This site asks a binder to satisfy two kinds of chemistry at once: aromatic and aliphatic side chains that favor burial lie among charged groups and exposed loop backbone that need polar partners. The target is an SRPBCC domain-containing protein from Actinomycetes, and the binder is an antibody Fv.

Target sequence: MTGDIATASIRVEATPDEVWEALTDPDRIKEYYFGTTVTTDWAVGSPITWAGEYEGKSYEDHGEILEVRRPRLLRHTHFSPLGGKPDAPANHHTLTYTLTEVGDATQVTLQQDNNDSAEAAEHSADNWRTMLEGLKAAVEKRGDAPSDRLPSTG

Starting design: VH: QLQLQESGPGLVKPSETLTLTCTVSGGSVRAFFTSLVWIRQPPGKGLEWIGHIFYSGETNYNPSLKSRVTVSVDTSKNQFSLKLNSVAATDTALYYCARARQPGADSGQVIWGQGTLVTVSS VL: QSALTQPASVSGSPGQSITISCTGTSSNNIGNSDVSWYQQHPGKAPELMIYKDSNRPSGVSDRFSGSKSGNTASLTISGLQAEDEADYYCSSFDSSGNRVFGGGTKLTVL

Predicted structure:
């Protein structure tokens, strides 16, 4: 971790395994990560890409998987060409997800390094909290699967 | 509808600090893949980019202003601000805030505020 | 001094077509960067006319078209009308990712 650190945390009423599935399943990620398509095999050393449309063109962020310890820790790098910095290692972020059991729930902590200032770190942490709120909502609603739905044939 | 509105002093004395605030309504300052942006236009001149802050923690500032400028975000008020230190007469301009949620097929243009005139004068 | 070069003014008569050029510099080569065009009437905020070199946002007349070849982008307005009289700015990104603007072109409809 280098530079100013952004930290976002949320409590998810689910097990670490359930949270992990939502963190690593591309279809689940697309749901809470604003339509983003993630491509990776989740192997240490492998690339990871995040793709979508921005300014009427496809964008693609990229990174490398650094550490995977299911269901406790996921670490990868991240670089967005849209952020206005040259694509060089000095401008990449490292993101670390840590999942900790708290009773029957999971505390999810996301840290992002290499923010350009404390003010920028606070802003990025606020944005990551929004994504974590989406993760929480997606996991808790699917974990409850209580709905019966039958076609109405009146 | 997402709307941006600048506010701040219309008159600032030389050597003082200019602070402008952009209030966002109909949306949030917290939005992925967006930049919160300040742009200015000196009287009778073209547009000049001041700087931006990106959702993932990147900042870029116009090199000619970099030593004097800061962009910050106050999420609790759904606002972002420009601070420009040590102003001079050459900082007199119409100041715009903007949110650059870059376009998809139907939307995602740069959304501009209305602009606020700042005059630097004794 | 603008990062992108535009002519200071262009003029045309109603019904004609005109083209406004936008040329990058050696440090602001726009061949690999998206170019946008903005129209600004007096006293109003700029409005996006063209993005990603040639795309029109919803609601922009097909009389406006954009193109790019090498380090030069062009905005073409066909069927020129009185209300097209405005200032026009191109915009792109420099090699450090900062947004830059051209110096602007005043279009006069005679």
């Amino acid at each position: 971790m280098t530079g100013d650190i952004a930290t976002a945390s949320i409590r998810v009423e689910a097990t670490p395994d359930e949270v992990w599935e939502a963190l690593t399943d591309p279809d689940r990620i697309k749901e809470y990560y604003f339509g983003t398509t993630v491509t990776t095999d989740w192997a240490v050393g492998s690339p990871i890409t995040w793709a979508g449309e921005y300014e009427g063109k496809s964008y693609e962020d990229h990174g490398e998987i650094l550490e995977v310890r299911r269901p406790r820790l996921l670490r990868h790098t991240h670089f967005s060409p849209l952020g206005g910095k040259p694509d060089a290692p000095a401008n990449h972020h490292t993101l670390t997800y840590t999942l900790t059991e708290v009773g029957d729930a999971t505390q999810v902590t996301l840290q992002q390094d290499n923010n350009d200032s404390a003010e920028a770190a606070e802003h990025s942490a606020d944005n990551w909290r929004t994504m974590l709120e989406g993760l929480k909502a997606a996991v808790e609603k699917r974990g409850d699967a209580p709905s019966d739905r039958l076609p109405s044939t009146g | 509808q997402l709307q941006l509105q600048e506010s701040g002093p219309g008159l600032v004395k030389p050597s003082e600090t200019l602070t402008l605030t952009c209030t966002v309504s109909g949306g949030s300052v917290r939005a992925f893949f967006t930049s919160l942006v300040w742009i200015r236009q000196p009287p009778g001149k073209g547009l000049e980019w001041i700087g931006h802050i990106f959702y993932s923690g990147e900042t870029n500032y116009n090199p000619s202003l970099k030593s004097r400028v800061t962009v910050s975000v106050d999420t609790s008020k759904n606002q972002f601000s420009l601070k420009l230190n040590s102003v001079a007469a050459t900082d007199t301009a119409l100041y715009y805030c903007a949110r650059a949620r870059q376009p998809g097929a139907d939307s995602g243009q740069v959304i501009w505020g209305q602009g606020t005139l700042v005059t630097v004068s004794s | 001094q603008s990062a992108l070069t535009q002519p200071a003014s262009v003029s045309g008569s109603p019904g004609q077509s005109i083209t406004i050029s936008c040329t990058g510099t050696s440090s602001n080569n726009i061949g690999n960067s998206d170019v946008s065009w903005y129209q600004q009437h007096p006293g109003k905020a700029p409005e996006l006319m063209i993005y990603k070199d040639s795309n029109r946002p919803s609601g922009v007349s097909d009389r406006f078209s954009g193109s790019k070849s090498g380090n030069t982008a062009s905005l073409t307005i066909s069927g020129l009308q009185a209300e097209d009289e405005a200032d026009y700015y191109c915009s792109s990104f420099d090699s450090s990712g900062n947004r830059v603007f051209g110096g602007g072109t005043k279009l006069t409809v005679l």

Binder residues are marked HC (heavy chain) or LC (light chain), and unmarked residues belong to the target. Numbering is sequential along each chain, with no antibody scheme applied. All structures and outcomes are computed, and none is measured in the laboratory. Each mutant is compared with its parent, the best design so far.

## Mutant 1: HC L36Y and P103L

The predicted binding outcome for HC L36Y with P103L, relative to the starting design, is a gain. In CDR-H3, HC Pro103 has no stable contact, whereas leucine rests against Pro81 and Leu82. HC residue 36 only grazes His123 before and after. Added nonpolar burial by the leucine is a plausible cause, although neither change is tested alone. Both are carried forward.

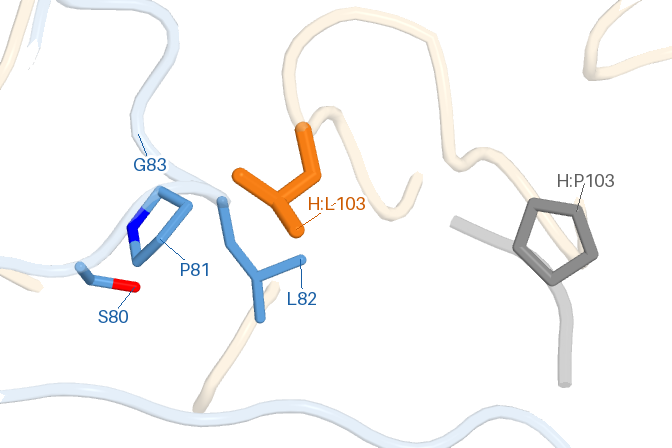
HC P103L near Pro81 and Leu82, with the old binder laid onto the new pose, the old side chain gray, the new one orange and target residues blue. The close-ups each come from a single predicted structure, whose polar contacts are dashed; the text goes by what most predictions agree on, which may be fewer bonds.

## Mutant 2: HC F32M and S56D

With the parent as the baseline, HC F32M with S56D sharply lowers predicted affinity. In the parent, HC Phe32 of CDR-H1 sits among Tyr33, Phe34, Asn127 and Trp128, while the backbone of HC Ser56 in CDR-H2 hydrogen-bonds to His93 and Gln112. The mutant cannot be placed reliably, so contacts cannot explain the loss. The parent stays.

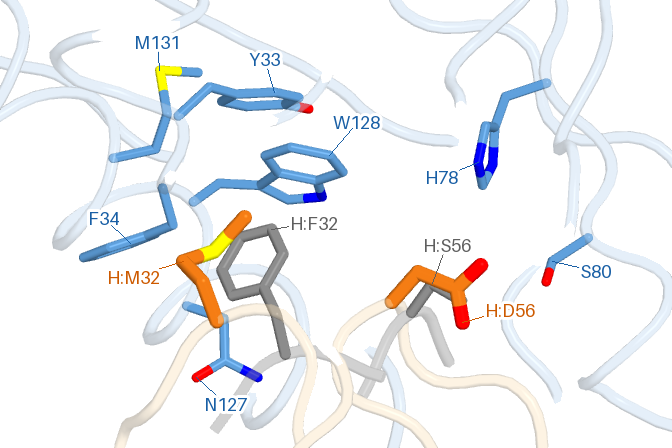
HC F32M and S56D with Tyr33, Phe34, His78 and Trp128.

## Mutant 3: HC F32M and F54L

Carrying HC F32M and F54L, the binder forms a far stronger predicted interaction than the parent. Flexible HC Met32 keeps Phe34, Asn127 and Trp128 and exchanges Tyr33 for Met131. In CDR-H2, HC Leu54 still meets Leu82 and Gly83 and adds a backbone hydrogen bond to His123.

The binder shifts, bringing HC Phe33 against Tyr33, Phe34 and Thr36 while giving up hydrogen bonds to Thr130 and Gly83. Since HC F32M also occurs in mutant 2, the smaller leucine may be what permits this fit. Both changes are kept.

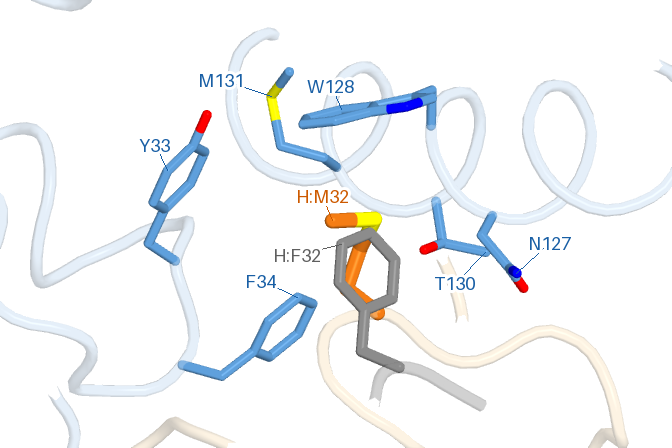
HC F32M among Phe34, Asn127, Trp128 and Met131.

## Mutant 4: HC R30H and A31Q

When HC R30H and A31Q are made, predicted binding stays about level. HC Arg30 in CDR-H1 contacts Asp126 and Thr130 and forms a salt bridge with Glu133. Histidine instead hydrogen-bonds to His123 and Asp126, perhaps compensating for the lost ion pair. HC residue 31 retains its bond to Asn127, which uses the binder's backbone. Neither change is kept.

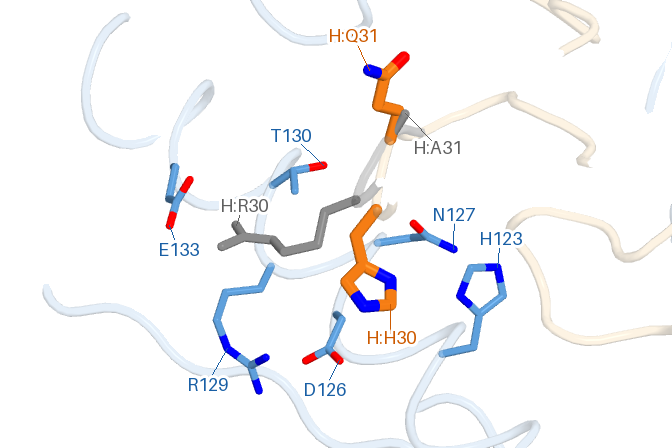
HC R30H and A31Q beside His123, Asp126, Asn127 and Glu133.

## Mutant 5: HC F33R and LC G97A

Predicted affinity for HC F33R with LC G97A is severely compromised. HC Phe33 lies against Tyr33, Phe34 and Thr36 in the parent, while LC Gly97 only brushes Pro81 and Leu82. A charge may suit the largely aromatic patch poorly, but no dependable model of the complex is available to support this. Both changes are dropped.

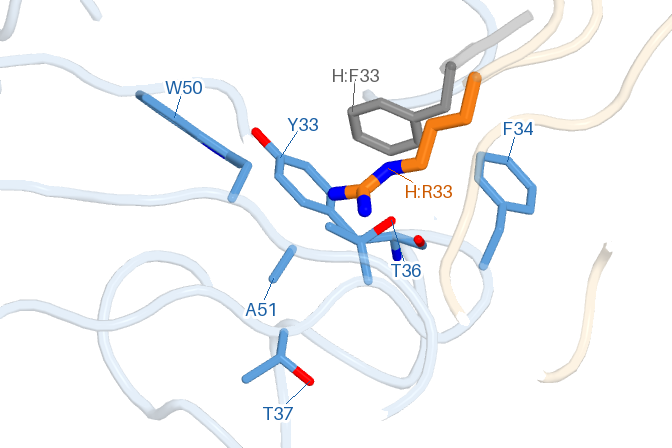
HC F33R near Tyr33, Phe34 and Thr36, with the mutant laid onto the parent's pose.

## Mutant 6: HC S107N and LC D34E

Against the parent, the computed outcome for HC S107N with LC D34E is essentially neutral. Both positions begin with marginal contacts. HC Asn107 now meets Gly52, and the longer LC Glu34 hydrogen-bonds to Ser58. Packing lost elsewhere, at Thr130 and Asn127, may offset these additions. The parent is retained.

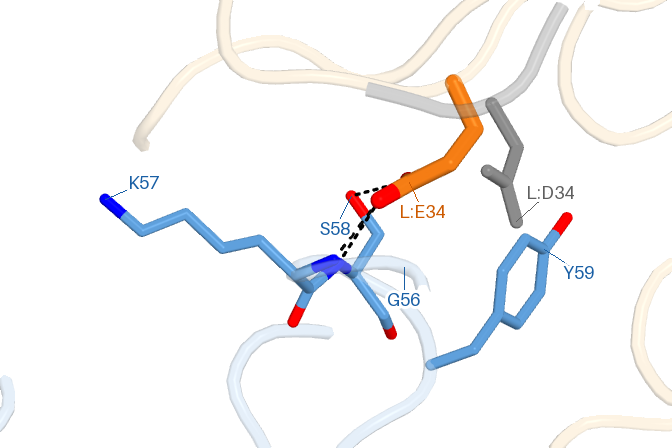
LC D34E beside Lys57, Ser58 and Tyr59.

## Mutant 7: HC F33Y and I53T

Relative to the parent, HC F33Y with I53T greatly lowers modelled affinity. HC Tyr33 keeps the target's Tyr33 but loses Phe34 and Thr36. The smaller, more polar HC Thr53 scarcely reaches His123, against which isoleucine packs. Hydrogen bonds to His123, Asp126 and Asn127 also disappear, suggesting a loosened hold on that helix. Either change could be responsible, and neither is kept.

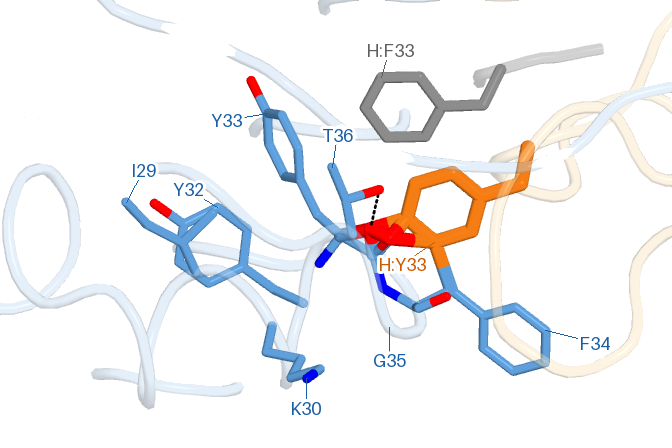
HC F33Y with the target's Tyr33, Phe34 and Thr36.

## Mutant 8: HC F33L and N60M

With HC F33L and N60M, the binder's predicted interaction is far weaker than the parent's. Leucine preserves the contacts with Tyr33 and Phe34 but misses Thr36. In CDR-H2, methionine keeps Gly84, loses Gly83 and cannot donate the hydrogen bond that HC Asn60 makes to the Leu82 backbone. Both changes may contribute, and both are discarded.

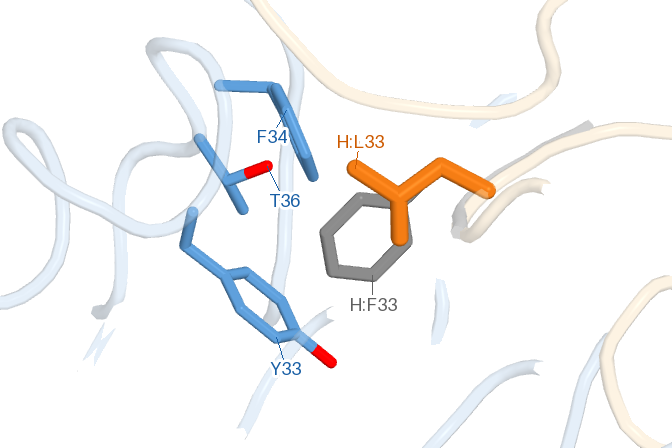
HC F33L beside Tyr33, Phe34 and Thr36.

## Mutant 9: HC S107T and LC K52T

If HC S107T and LC K52T are introduced, expected binding hardly moves. The original residues only skim Gly52 and Glu53, with the lysine also near Ser58. HC Thr107 settles against Gly52 and LC Thr52 against Tyr54, apparently adding little. The parent stands.

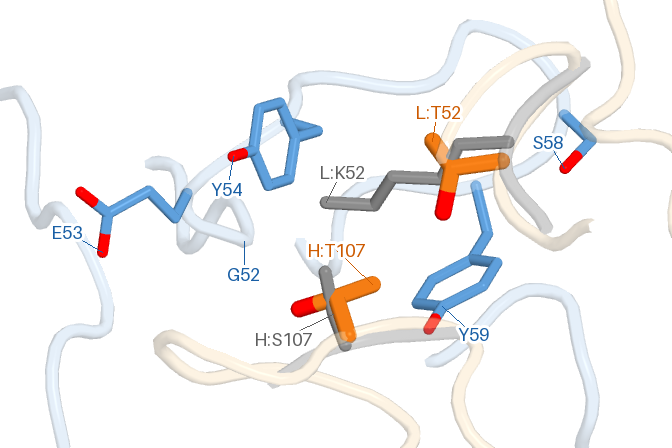
HC S107T and LC K52T near Gly52, Glu53 and Tyr54.

## Mutant 10: HC R30E and L103D

The predicted outcome for HC R30E with L103D is a large loss against the parent. HC Glu30 puts a negative charge where arginine pairs with Glu133. HC Asp103 replaces a leucine that, in the parent's pose, lies on Thr36, Trp50 and Ala51. Neither acid holds a lasting contact, the binder moves, and HC Met32 leaves Asn127 and Met131. Charge repulsion and lost nonpolar burial are both plausible causes. Neither change is kept.

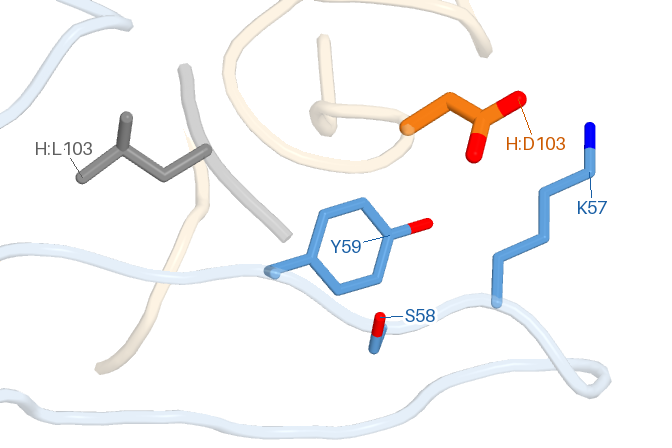
HC L103D with Lys57, Ser58 and Tyr59, the old binder laid onto the new pose.

## Mutant 11: HC L54F and LC D34G

From the parent's baseline, HC L54F with LC D34G steeply lowers predicted affinity. HC Leu54 engages Leu82, Gly83 and His123, whereas LC Asp34 lies only lightly along Lys57 to Tyr59. No reliable pose emerges, as with mutant 2, which also pairs HC Met32 with HC Phe54. The parent stays.

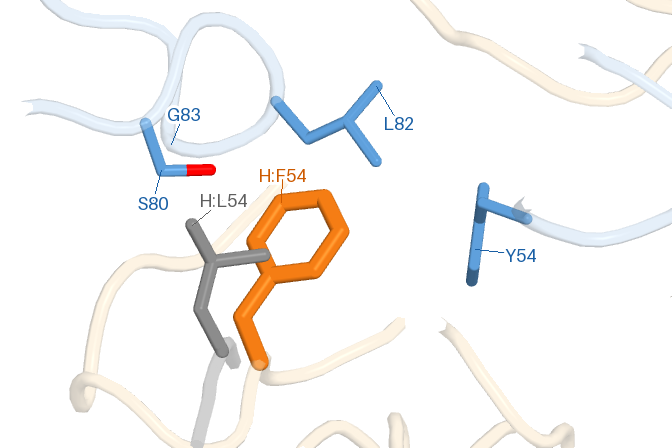
HC L54F near Ser80, Leu82 and Gly83.

## Mutant 12: HC L54F and G108E

Carrying HC L54F and G108E, the binder forms a much weaker modelled interaction than the parent. Phenylalanine retains Leu82 and Gly83 but loses the backbone bond to His123. The binder repositions, and HC Phe33 leaves Tyr33 and Thr36. HC residue 108 has no persistent contact in either form. Together with mutant 11, this suggests that the parent's pose depends on the smaller HC Leu54. Both changes are dropped.

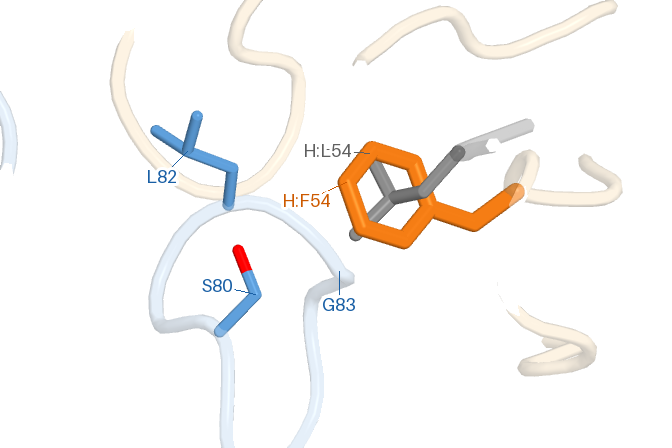
HC L54F alongside Ser80, Leu82 and Gly83.

## Mutant 13: HC M32V and F33Y

When HC M32V and F33Y are made, predicted binding stays roughly where it is. Valine keeps Asn127, Trp128 and Met131 and trades Phe34 for Tyr33, while HC Tyr33 retains only Phe34. The pair thus still covers both target rings, which may explain why tyrosine is tolerated here, although mutant 7 also differs by HC I53T. The parent is retained.

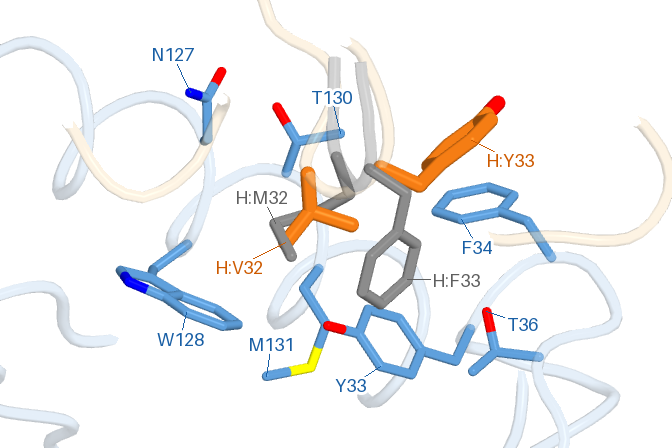
HC M32V and F33Y with the target's Tyr33, Phe34, Trp128 and Met131.

## Mutant 14: HC S56D, R101K and D106N

Predicted affinity for HC S56D, R101K and D106N together is improved. HC Asp56 keeps the backbone bond to Gln112 and adds packing against His78. Nearby, HC Tyr55 trades packing at Asn127 for His78, and HC Glu58 gains a salt bridge with Lys85. In CDR-H3, HC residue 101 moves its faint contact from Phe34 to Tyr59, and HC Asn106 just reaches Glu53. The contacts suggest a better-seated CDR-H2, though no change is isolated. All three are carried forward.

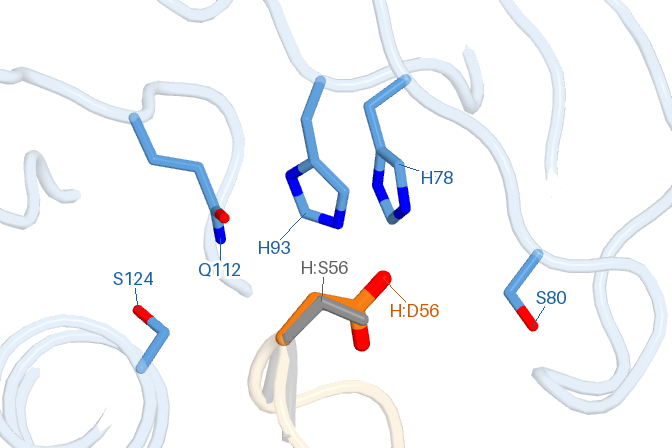
HC S56D among His78, His93 and Gln112.

## Mutant 15: HC D56N, Q102Y and A105F

The computed outcome for HC D56N, Q102Y and A105F is a large loss relative to the parent. HC Asn56 keeps aspartate's contacts. HC Tyr102 adds Asp61 to Ser80 and Leu82, and HC Phe105 retains its backbone bond to Phe34 while packing against Phe34, Gly35 and Glu53. Elsewhere, HC Tyr55 loses packing at His78, HC Asn60 its bond to Leu82, and HC Leu103 its contact with Thr36. The new rings may displace their neighbors, but the contacts do not clearly explain so large a drop. None of the changes is kept.

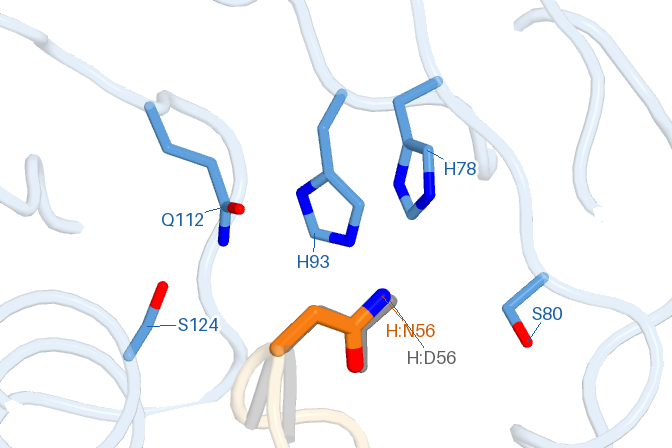
HC D56N among His78, His93 and Gln112.

## What the predictions favor

The best design overall is mutant 14, which carries HC F32M, L36Y, F54L, S56D, R101K, P103L and D106N. Its interface is confidently modelled, and its predicted binding is far better than that of the starting design.

Final design: VH: QLQLQESGPGLVKPSETLTLTCTVSGGSVRAMFTSYVWIRQPPGKGLEWIGHILYDGETNYNPSLKSRVTVSVDTSKNQFSLKLNSVAATDTALYYCARAKQLGANSGQVIWGQGTLVTVSS VL: QSALTQPASVSGSPGQSITISCTGTSSNNIGNSDVSWYQQHPGKAPELMIYKDSNRPSGVSDRFSGSKSGNTASLTISGLQAEDEADYYCSSFDSSGNRVFGGGTKLTVL

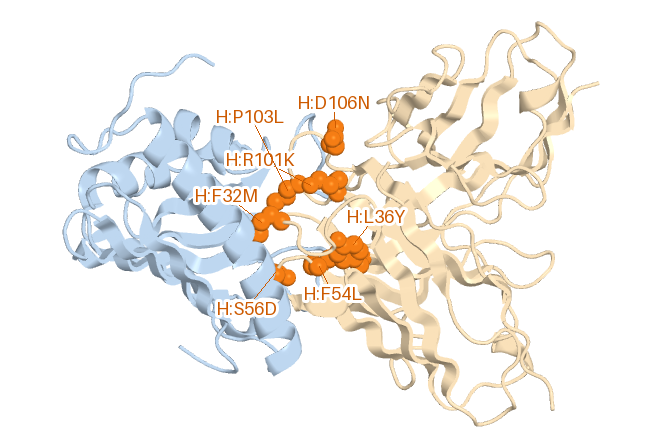
The final complex, with the target pale blue, the binder pale orange and side chains that differ from the start as orange spheres.

The predictions favor an interface led by nonpolar heavy-chain side chains, though each preference is inferred from combined changes. These are methionine at HC 32 against Trp128 and Met131, phenylalanine at HC 33 against Tyr33 and Phe34, leucine at HC 54 against Leu82, and leucine at HC 103 against Trp50. Valine and tyrosine are tolerated as a pair at HC 32 and 33.

Around them, the favored design has polar partners: HC Arg30 for the acidic helix face (histidine appears comparable), HC Asp56 beside His78, HC Glu58 opposite Lys85, and HC Asn60 for the Leu82 backbone. The polar exchanges at HC 107, LC 34 and LC 52 make little predicted difference.

The predictions disfavor charges at HC 33 or 103, an acid at HC 30, and phenylalanine at HC 54 alongside HC Met32. Leucine at HC 33, threonine at HC 53, methionine at HC 60 and large rings at HC 102 and 105 also warrant caution, since each appears only in a mutant with much weaker predicted binding.